Substitutions in a nanobody against a chitin-binding domain

The target is a chitin-binding type-2 domain-containing protein from the beetle group Cucujiformia, and the sequence used may be just one domain of it.

Target sequence: MRFLIYKSRPVDSLFFVVKKVLIHANGVIECLDQGSFPHPISCKKFISCAKMEDGQLLGWEYTCPKELSFDPIGGMCNWSADVGCNE

The binder is a nanobody of 125 residues, numbered sequentially along its chain rather than by an antibody scheme.

Starting nanobody: QVQLQESGGGLVQAGGSLRLSCAASGRTSGIALMGWFRQAPGKEREFVATILWFVGDAYYTDSVKGRFTISRDNAKNTVYLQMNSLKPDDTAVYYCAAAEGRPGRSSDLDDADYWGQGTQVTVSS

This is the structural model for those sequences.
Amino acid sequence: MRFLIYKSRPVDSLFFVVKKVLIHANGVIECLDQGSFPHPISCKKFISCAKMEDGQLLGWEYTCPKELSFDPIGGMCNWSADVGCNE
Amino acid sequence: QVQLQESGGGLVQAGGSLRLSCAASGRTSGIALMGWFRQAPGKEREFVATILWFVGDAYYTDSVKGRFTISRDNAKNTVYLQMNSLKPDDTAVYYCAAAEGRPGRSSDLDDADYWGQGTQVTVSS
Repeated sequence: MRFLIYKSRPVDSLFFVVKKVLIHANGVIECLDQGSFPHPISCKKFISCAKMEDGQLLGWEYTCPKELSFDPIGGMCNWSADVGCNE
Repeated sequence: QVQLQESGGGLVQAGGSLRLSCAASGRTSGIALMGWFRQAPGKEREFVATILWFVGDAYYTDSVKGRFTISRDNAKNTVYLQMNSLKPDDTAVYYCAAAEGRPGRSSDLDDADYWGQGTQVTVSS
């Protein structure tokens, strides 16, 4: 079934439209839009959704390089201290 | 399964440039992340640069930002590291690394699945 990181946060309901990725219980990623999105459990991880040449949206889960963490405002990995990730 | 072959290393003067290549062969369809590490004599291997295979986003260690650029050629299953403004401190063996993408598991270059044999870069003053 669906796992939406943002359903459990008051601020996330205001930005729900811009964060369009579902991570299913079996780990399969369903992308609804292209972009980079925060991981529901870890600030060291993120989901990258890409539009293929045939129009299909595919997603991959990544871990930021060591010392970096995902900055949901910038949509990229940045210094962990600047992002506020203490993992 | 996947073999990584580096090339393009050599001897270069400080301030000069080199371009490294890393060609992936074998069962490459599962690769989601590629990048470079380097190791100088007597030091631990350190992260240099990585590129997300399907979108092309790149990340760099601080000491190379603005000087090195990682890029990819999807048709050739190859990544490149353009190294400009080289310094003697850049002297190292440069290793290509790759990680697969799998459901339920993040791709993490610090825990790469495949490694090349390395190519020597020597920067003289």

The site on the target lies mostly on strands. It includes the stretch from Trp60 to Thr63, nearby Lys45, Phe46 and Ala50, the residues Met76, Cys77 and Trp79, and a loop carrying Pro65 and Lys66. All structures and binding effects described here are computed, and none comes from an experiment. Each step alters the incumbent, the best design so far, and is compared with it.

The first step combines Tyr59Lys in CDR2 with Pro103Ser and Ser107Asn in CDR3, and predicted affinity falls steeply. In the starting design, Tyr59 rests on target Met76 and Cys77 and hydrogen bonds to the Cys77 backbone. Ser107 pairs its backbone with target Glu61 and Thr63, while Pro103 only grazes the target. The variant has no reliable pose, so the damage cannot be traced to one substitution.

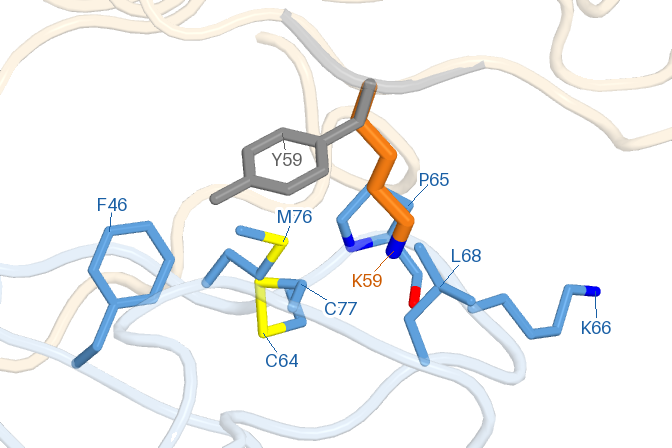
Tyr59Lys laid onto the earlier pose near target Met76 and Cys77, with the old side chain gray, the new one orange and target residues blue. Each close-up shows one of several predicted models, with close polar atoms joined by dashes; the text goes by what most predictions agree on, which may be fewer bonds.

Next come Leu33Glu in CDR1 and Gly101Ala and Arg102Lys in CDR3, which together rank far worse. Glu33 lies against target Tyr62 as leucine did, Ala101 settles against target Trp60, and neither residue at 102 holds a steady contact. Placing a carboxylate against an aromatic ring may cost it favorable hydration, although the other substitutions could share the blame.

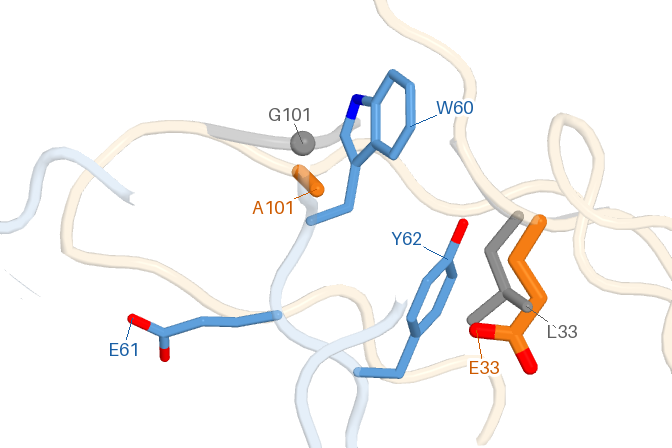
Leu33Glu and Gly101Ala beside target Trp60, Glu61 and Tyr62.

Arg105Tyr, alone in CDR3, is predicted to be damaging. Both side chains merely brush target Glu61, so the contacts say little. One possibility is that arginine's positive charge helps at a distance from that acidic residue.

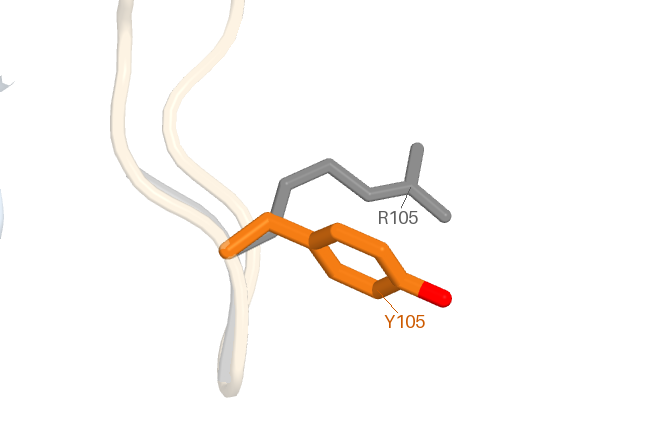
Arg105Tyr, with no target residue close enough to be drawn.

Changing three consecutive CDR3 residues, through Ser106Ala, Ser107His and Asp108Phe, is expected to reduce affinity greatly. In the incumbent, Ser106 hydrogen bonds to target Thr63, Ser107 pairs with the target strand and touches Tyr62, and Asp108 leans on Thr63. The variant cannot be placed with confidence. Losing a hydroxyl while adding two rings may be more than this closely fitted segment can absorb.

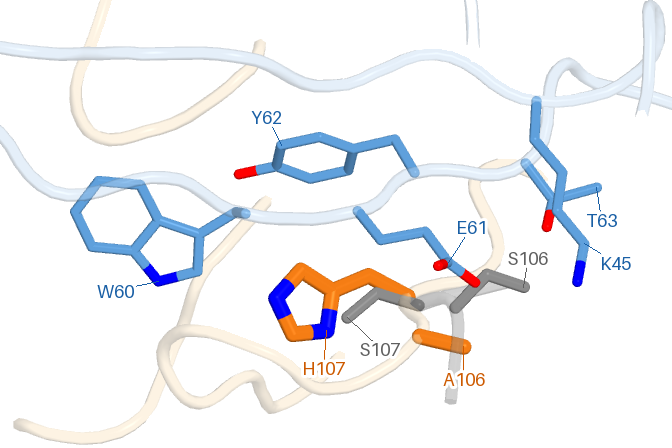
Ser107His and Ser106Ala with target Lys45 and the strand from Trp60 to Thr63.

With Val55Thr in CDR2 and Gly101Pro and Asp110Glu in CDR3, the nanobody is expected to be a weaker binder. Val55 sits against target Ala50, whereas the more polar threonine only skims it. Glu110 lacks the hydrogen bond that aspartate makes to the target's Lys66 backbone, and binder Ala32 loses its packing against target Tyr62. Pro101 gains contact with target Trp60, but evidently too little to rescue the combination.

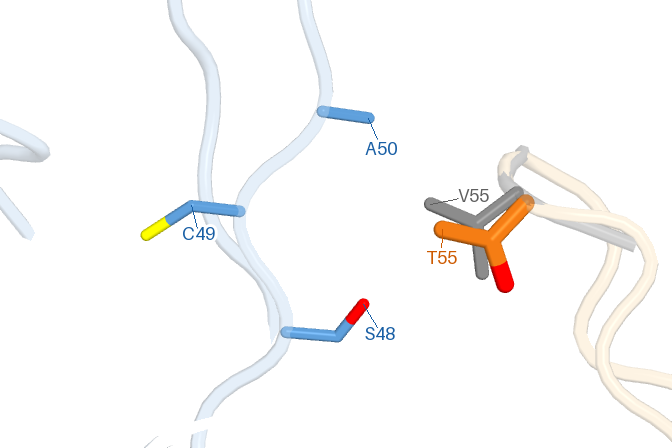
Val55Thr near target Ser48, Cys49 and Ala50.

Ser107Val on its own is predicted to be advantageous. Valine keeps the backbone pairing with target Glu61 and Thr63 and the contact with Tyr62. Binder Ser106 gains hydrogen bonds to Glu61 and the Thr63 backbone, and binder Phe54 reaches target Met52, although binder Ala32, Leu33 and Ser106 pack less against Tyr62. Valine is branched at its beta carbon and favors an extended backbone, so it plausibly steadies the strand pairing while offering the ring a nonpolar surface. This variant becomes the incumbent.

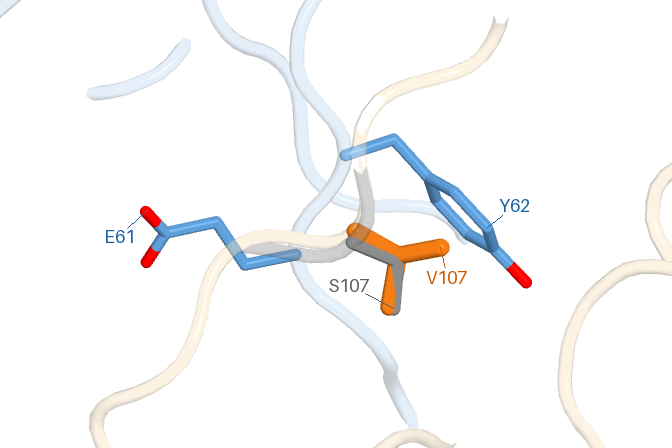
Ser107Val beside target Glu61 and Tyr62.

Leu33Pro in CDR1 ranks worse. Proline lies closer against target Tyr62 than leucine now does, but neighboring Ala32 loses its backbone hydrogen bond to that residue, and binder Phe54 leaves target Trp60. Proline's constrained backbone may shift the loop, at a cost that new packing elsewhere does not repay.

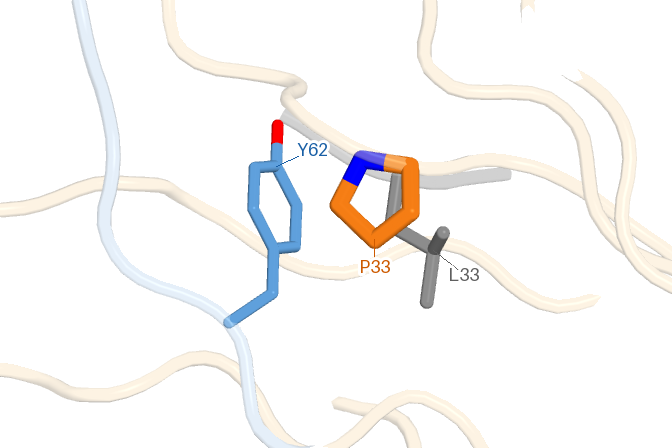
Leu33Pro next to target Tyr62.

The next step joins Asp57Asn in CDR2 with Arg105Lys and the reversion Val107Ser, and predicted affinity drops sharply. Positions 57 and 105 stay at the fringe, near target Ser36 and Glu61 respectively. Ser107 retains the backbone pairing, but binder Ser106 loses its bond to Glu61, and binder Leu109 comes away from target Phe46 and Tyr62. The reversion probably gives back the earlier gain, though the other two substitutions may contribute.

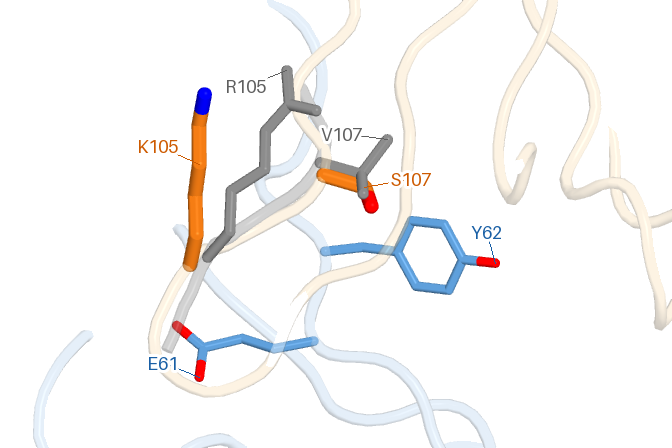
Val107Ser and Arg105Lys with target Glu61 and Tyr62.

Gly104Asn in CDR3 is expected to reduce affinity. Glycine has only a glancing contact with target Gly27, and asparagine adds an equally faint one with Asn26. Meanwhile, the hydrogen bond from binder Ser106 to target Glu61 disappears. Glycine permits backbone angles that most residues avoid, and the loop may rely on that freedom to position Ser106.

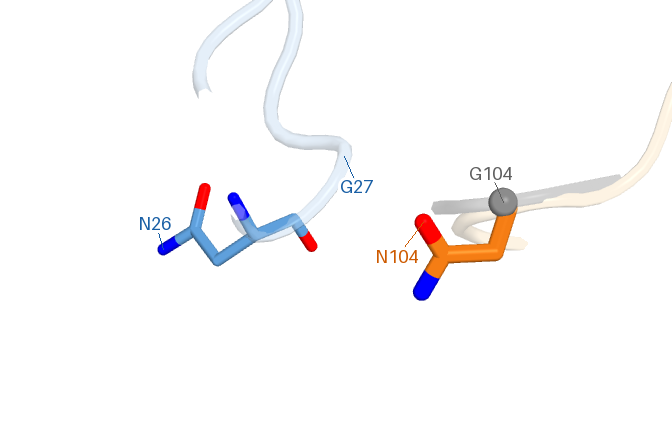
Gly104Asn near target Asn26 and Gly27.

Asp110Glu, now tried alone, is predicted to be tolerated, with no clear gain or loss. The longer side chain gives up aspartate's contacts with target Pro65 and the Lys66 backbone, and binder Leu109 also loosens its hold. Binder Ala32 and Leu33 return to target Tyr62 and Phe54 reaches target Leu58, which may compensate. The incumbent keeps Asp110.

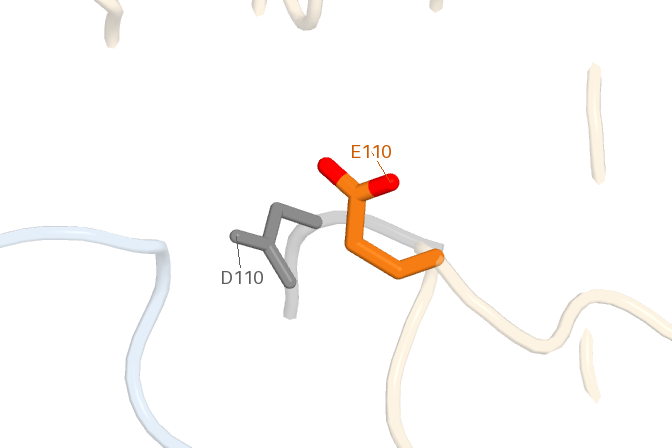
Asp110Glu, with the old binder laid onto the new pose and no target residue close enough to be drawn.

Predicted affinity falls with Arg105Ser. Serine is as marginal a neighbor of target Glu61 as arginine, but binder Ser106 again loses its bond to that glutamate. Since both a large and a small neutral residue do worse here, arginine may contribute through its charge or by supporting the loop.

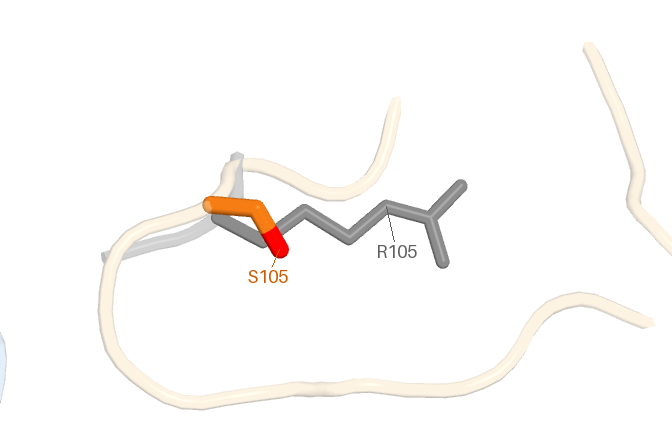
Arg105Ser, with no target residue near enough to show.

Ala99Glu, near the start of CDR3, is also expected to give a weaker binder. Neither residue has a lasting contact with the target, so the effect is presumably indirect. Binder Asp108 gains a hydrogen bond to target Thr63, while Ser106 loses its contact with target Lys45 and its bond to Glu61. A larger, charged residue at the loop's base may disturb the residues farther along.

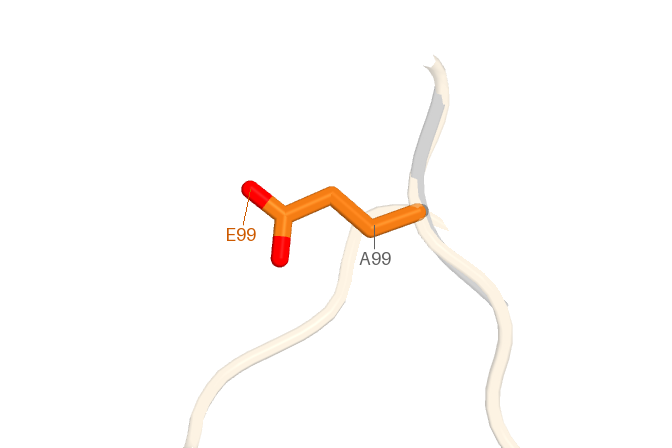
Ala99Glu, with no target residue within drawing range.

Val107Asn ranks far worse. Asparagine preserves the strand pairing and the contact with target Tyr62, and even adds a hydrogen bond to the Glu61 backbone, but Ser106 loses its own bond to Glu61. Asparagine is polar and has a low preference for strands, which supports the inference that this position needs nonpolar shape more than extra hydrogen bonding.

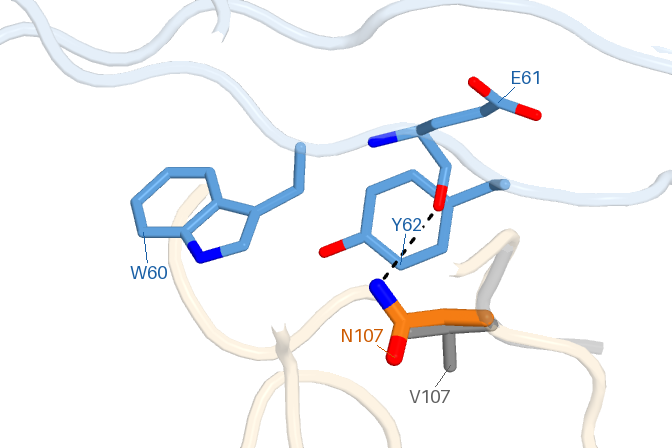
Val107Asn against target Trp60, Glu61 and Tyr62.

Tyr59Val in CDR2, together with Val107Ile and Asp108Tyr in CDR3, is expected to enhance affinity. Val59 gives up tyrosine's hydrogen bond to target Cys77 but nestles against both Met76 and Cys77, and binder Asp57 also meets Met76. Ile107 keeps the beta branch and the backbone pairing, and its extra carbon lets it reach target Trp60 as well as Tyr62. Tyr108 rests on target Thr63, which aspartate had only grazed. Broader nonpolar contact is a plausible explanation, though no single substitution can take the credit. All three enter the new incumbent.

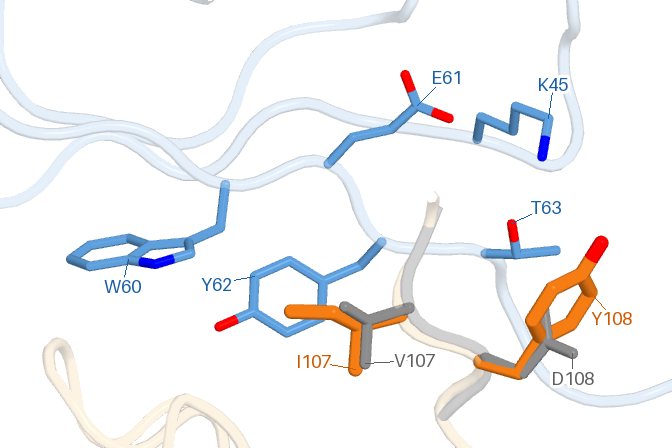
Val107Ile and Asp108Tyr with target Lys45 and the strand from Trp60 to Thr63.

The combination of Asp57Arg, Ser106Asp and Tyr108Phe is predicted to be severely damaging. Arg57 adds hydrogen bonds to the backbone of target Gly74 and Gly75, and Phe108 stays on target Thr63. Asp106 forms a salt bridge with target Lys45, but it loses serine's hydrogen bonds to Glu61 and Thr63 and brings a negative charge close to Glu61. That exchange is the likeliest cause, although it is not tested alone.

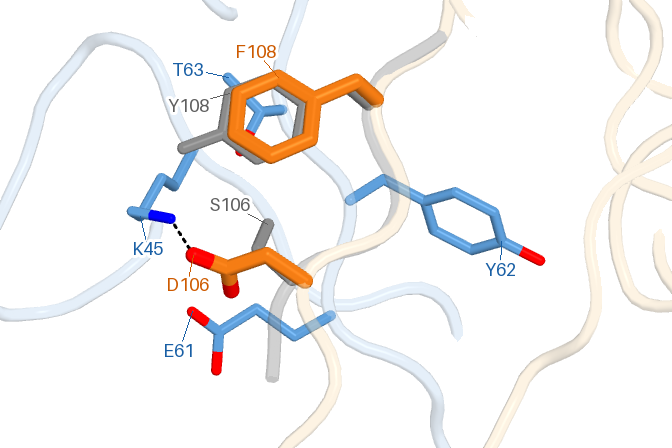
Ser106Asp and Tyr108Phe among target Lys45, Glu61, Tyr62 and Thr63.

Leu109Met in CDR3 leaves predicted affinity about the same. Like leucine, methionine fits against target Phe46, Tyr62 and Pro65 and keeps the backbone hydrogen bonding with Thr63, against which it now also packs. This hydrophobic patch seems to accept either side chain, and the incumbent retains leucine.

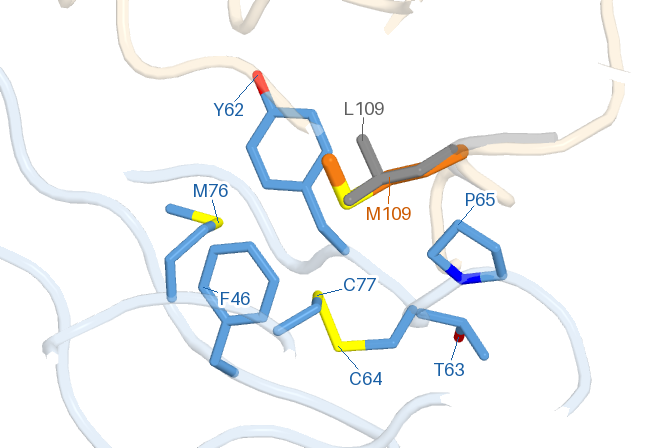
Leu109Met with target Phe46, Tyr62, Thr63 and Pro65 among the surrounding residues.

Tyr108Gln is predicted to be tolerated. Glutamine maintains the contact with target Thr63 and adds a hydrogen bond to it, without a clear benefit. An aromatic ring therefore appears unnecessary here, and the substitution is not carried forward.

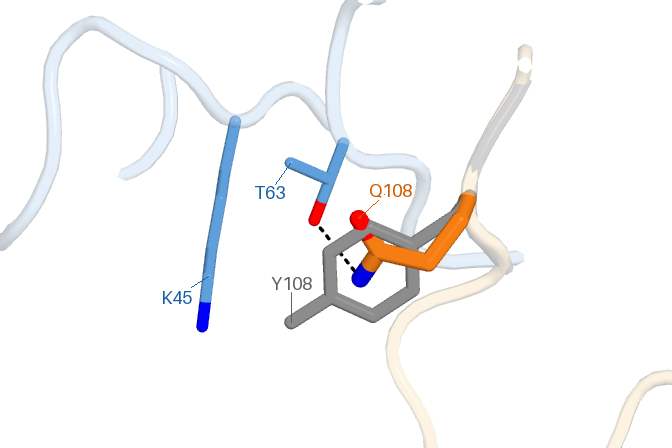
Tyr108Gln near target Lys45 and Thr63.

Tyr108His likewise ranks level with the incumbent. The smaller ring lies on target Thr63 much as tyrosine does, and binder Pro103 picks up a contact with target Val28. Position 108 seems to need little beyond a side chain that can cover the threonine, and tyrosine stays.

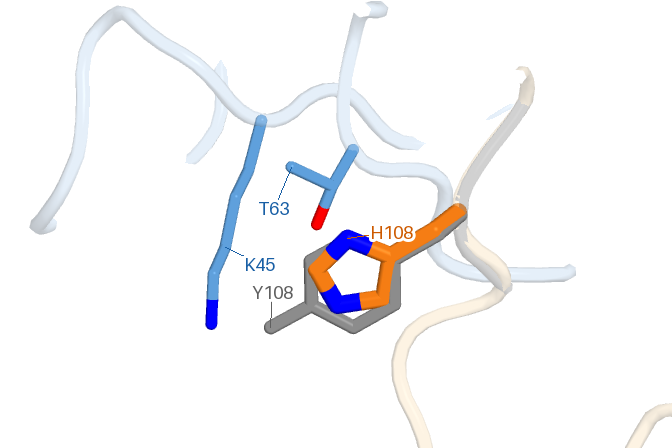
Tyr108His beside target Lys45 and Thr63.

Leu52Trp in CDR2, combined with Gly104Leu and Asp110Phe in CDR3, is expected to make a much weaker binder. In the incumbent, Leu52 fits against target Phe46 and Tyr62, Gly104 lies at the edge of the site, and Asp110 bonds to the target's Lys66 backbone. No dependable pose emerges for the variant. Tryptophan may crowd the aromatic residues and leucine may restrict the loop, but their effects cannot be separated from that of Phe110.

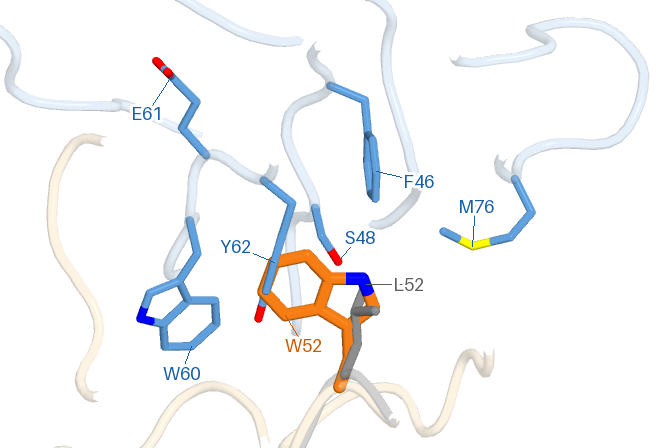
Leu52Trp laid onto the earlier pose, near target Phe46, Trp60, Tyr62 and Met76.

The best design overall carries Tyr59Val, Ser107Ile and Asp108Tyr relative to the start. It ranks far better than the starting nanobody, and its interface is predicted with confidence.

Final nanobody: QVQLQESGGGLVQAGGSLRLSCAASGRTSGIALMGWFRQAPGKEREFVATILWFVGDAVYTDSVKGRFTISRDNAKNTVYLQMNSLKPDDTAVYYCAAAEGRPGRSIYLDDADYWGQGTQVTVSS

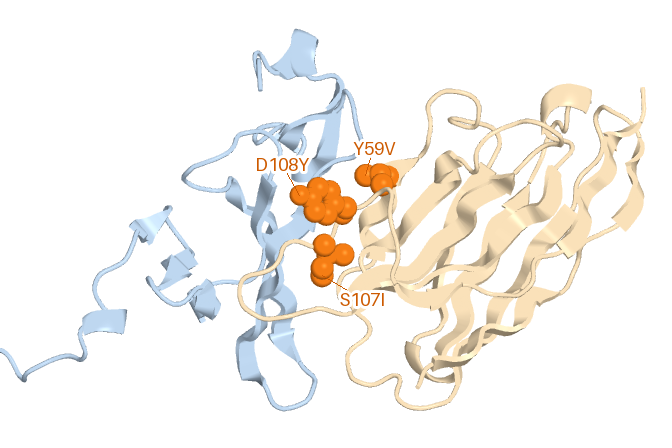
The final complex, with the target pale blue, the binder pale orange and the side chains that differ from the start as orange spheres.

Against this target, the predictions favor a CDR3 that pairs its backbone with target Glu61 and Thr63 through binder positions 107 and 109. Position 107 does best with a nonpolar, beta-branched residue, valine or isoleucine, facing target Tyr62. Position 109 takes leucine or methionine against target Phe46, Tyr62 and Pro65. Serine suits position 106, where it can hydrogen bond to Glu61 and Thr63, while 108 accepts tyrosine, glutamine or histidine, and 110 either acidic residue.

Around this core, the favored design sets binder Leu52 and Phe54 against the target's aromatic residues, Val55 against Ala50, and Val59 against Met76 and Cys77. Framework Phe47 and Asp62 meet target Pro65 and Trp79, respectively. The predictions argue against serine or asparagine at 107, proline at 33 and, less certainly, a negative charge at 106 or several bulky additions at once. They also favor keeping binder Ala99, Gly104 and Arg105, which make little or no contact with the target but may hold CDR3 in the shape this site prefers.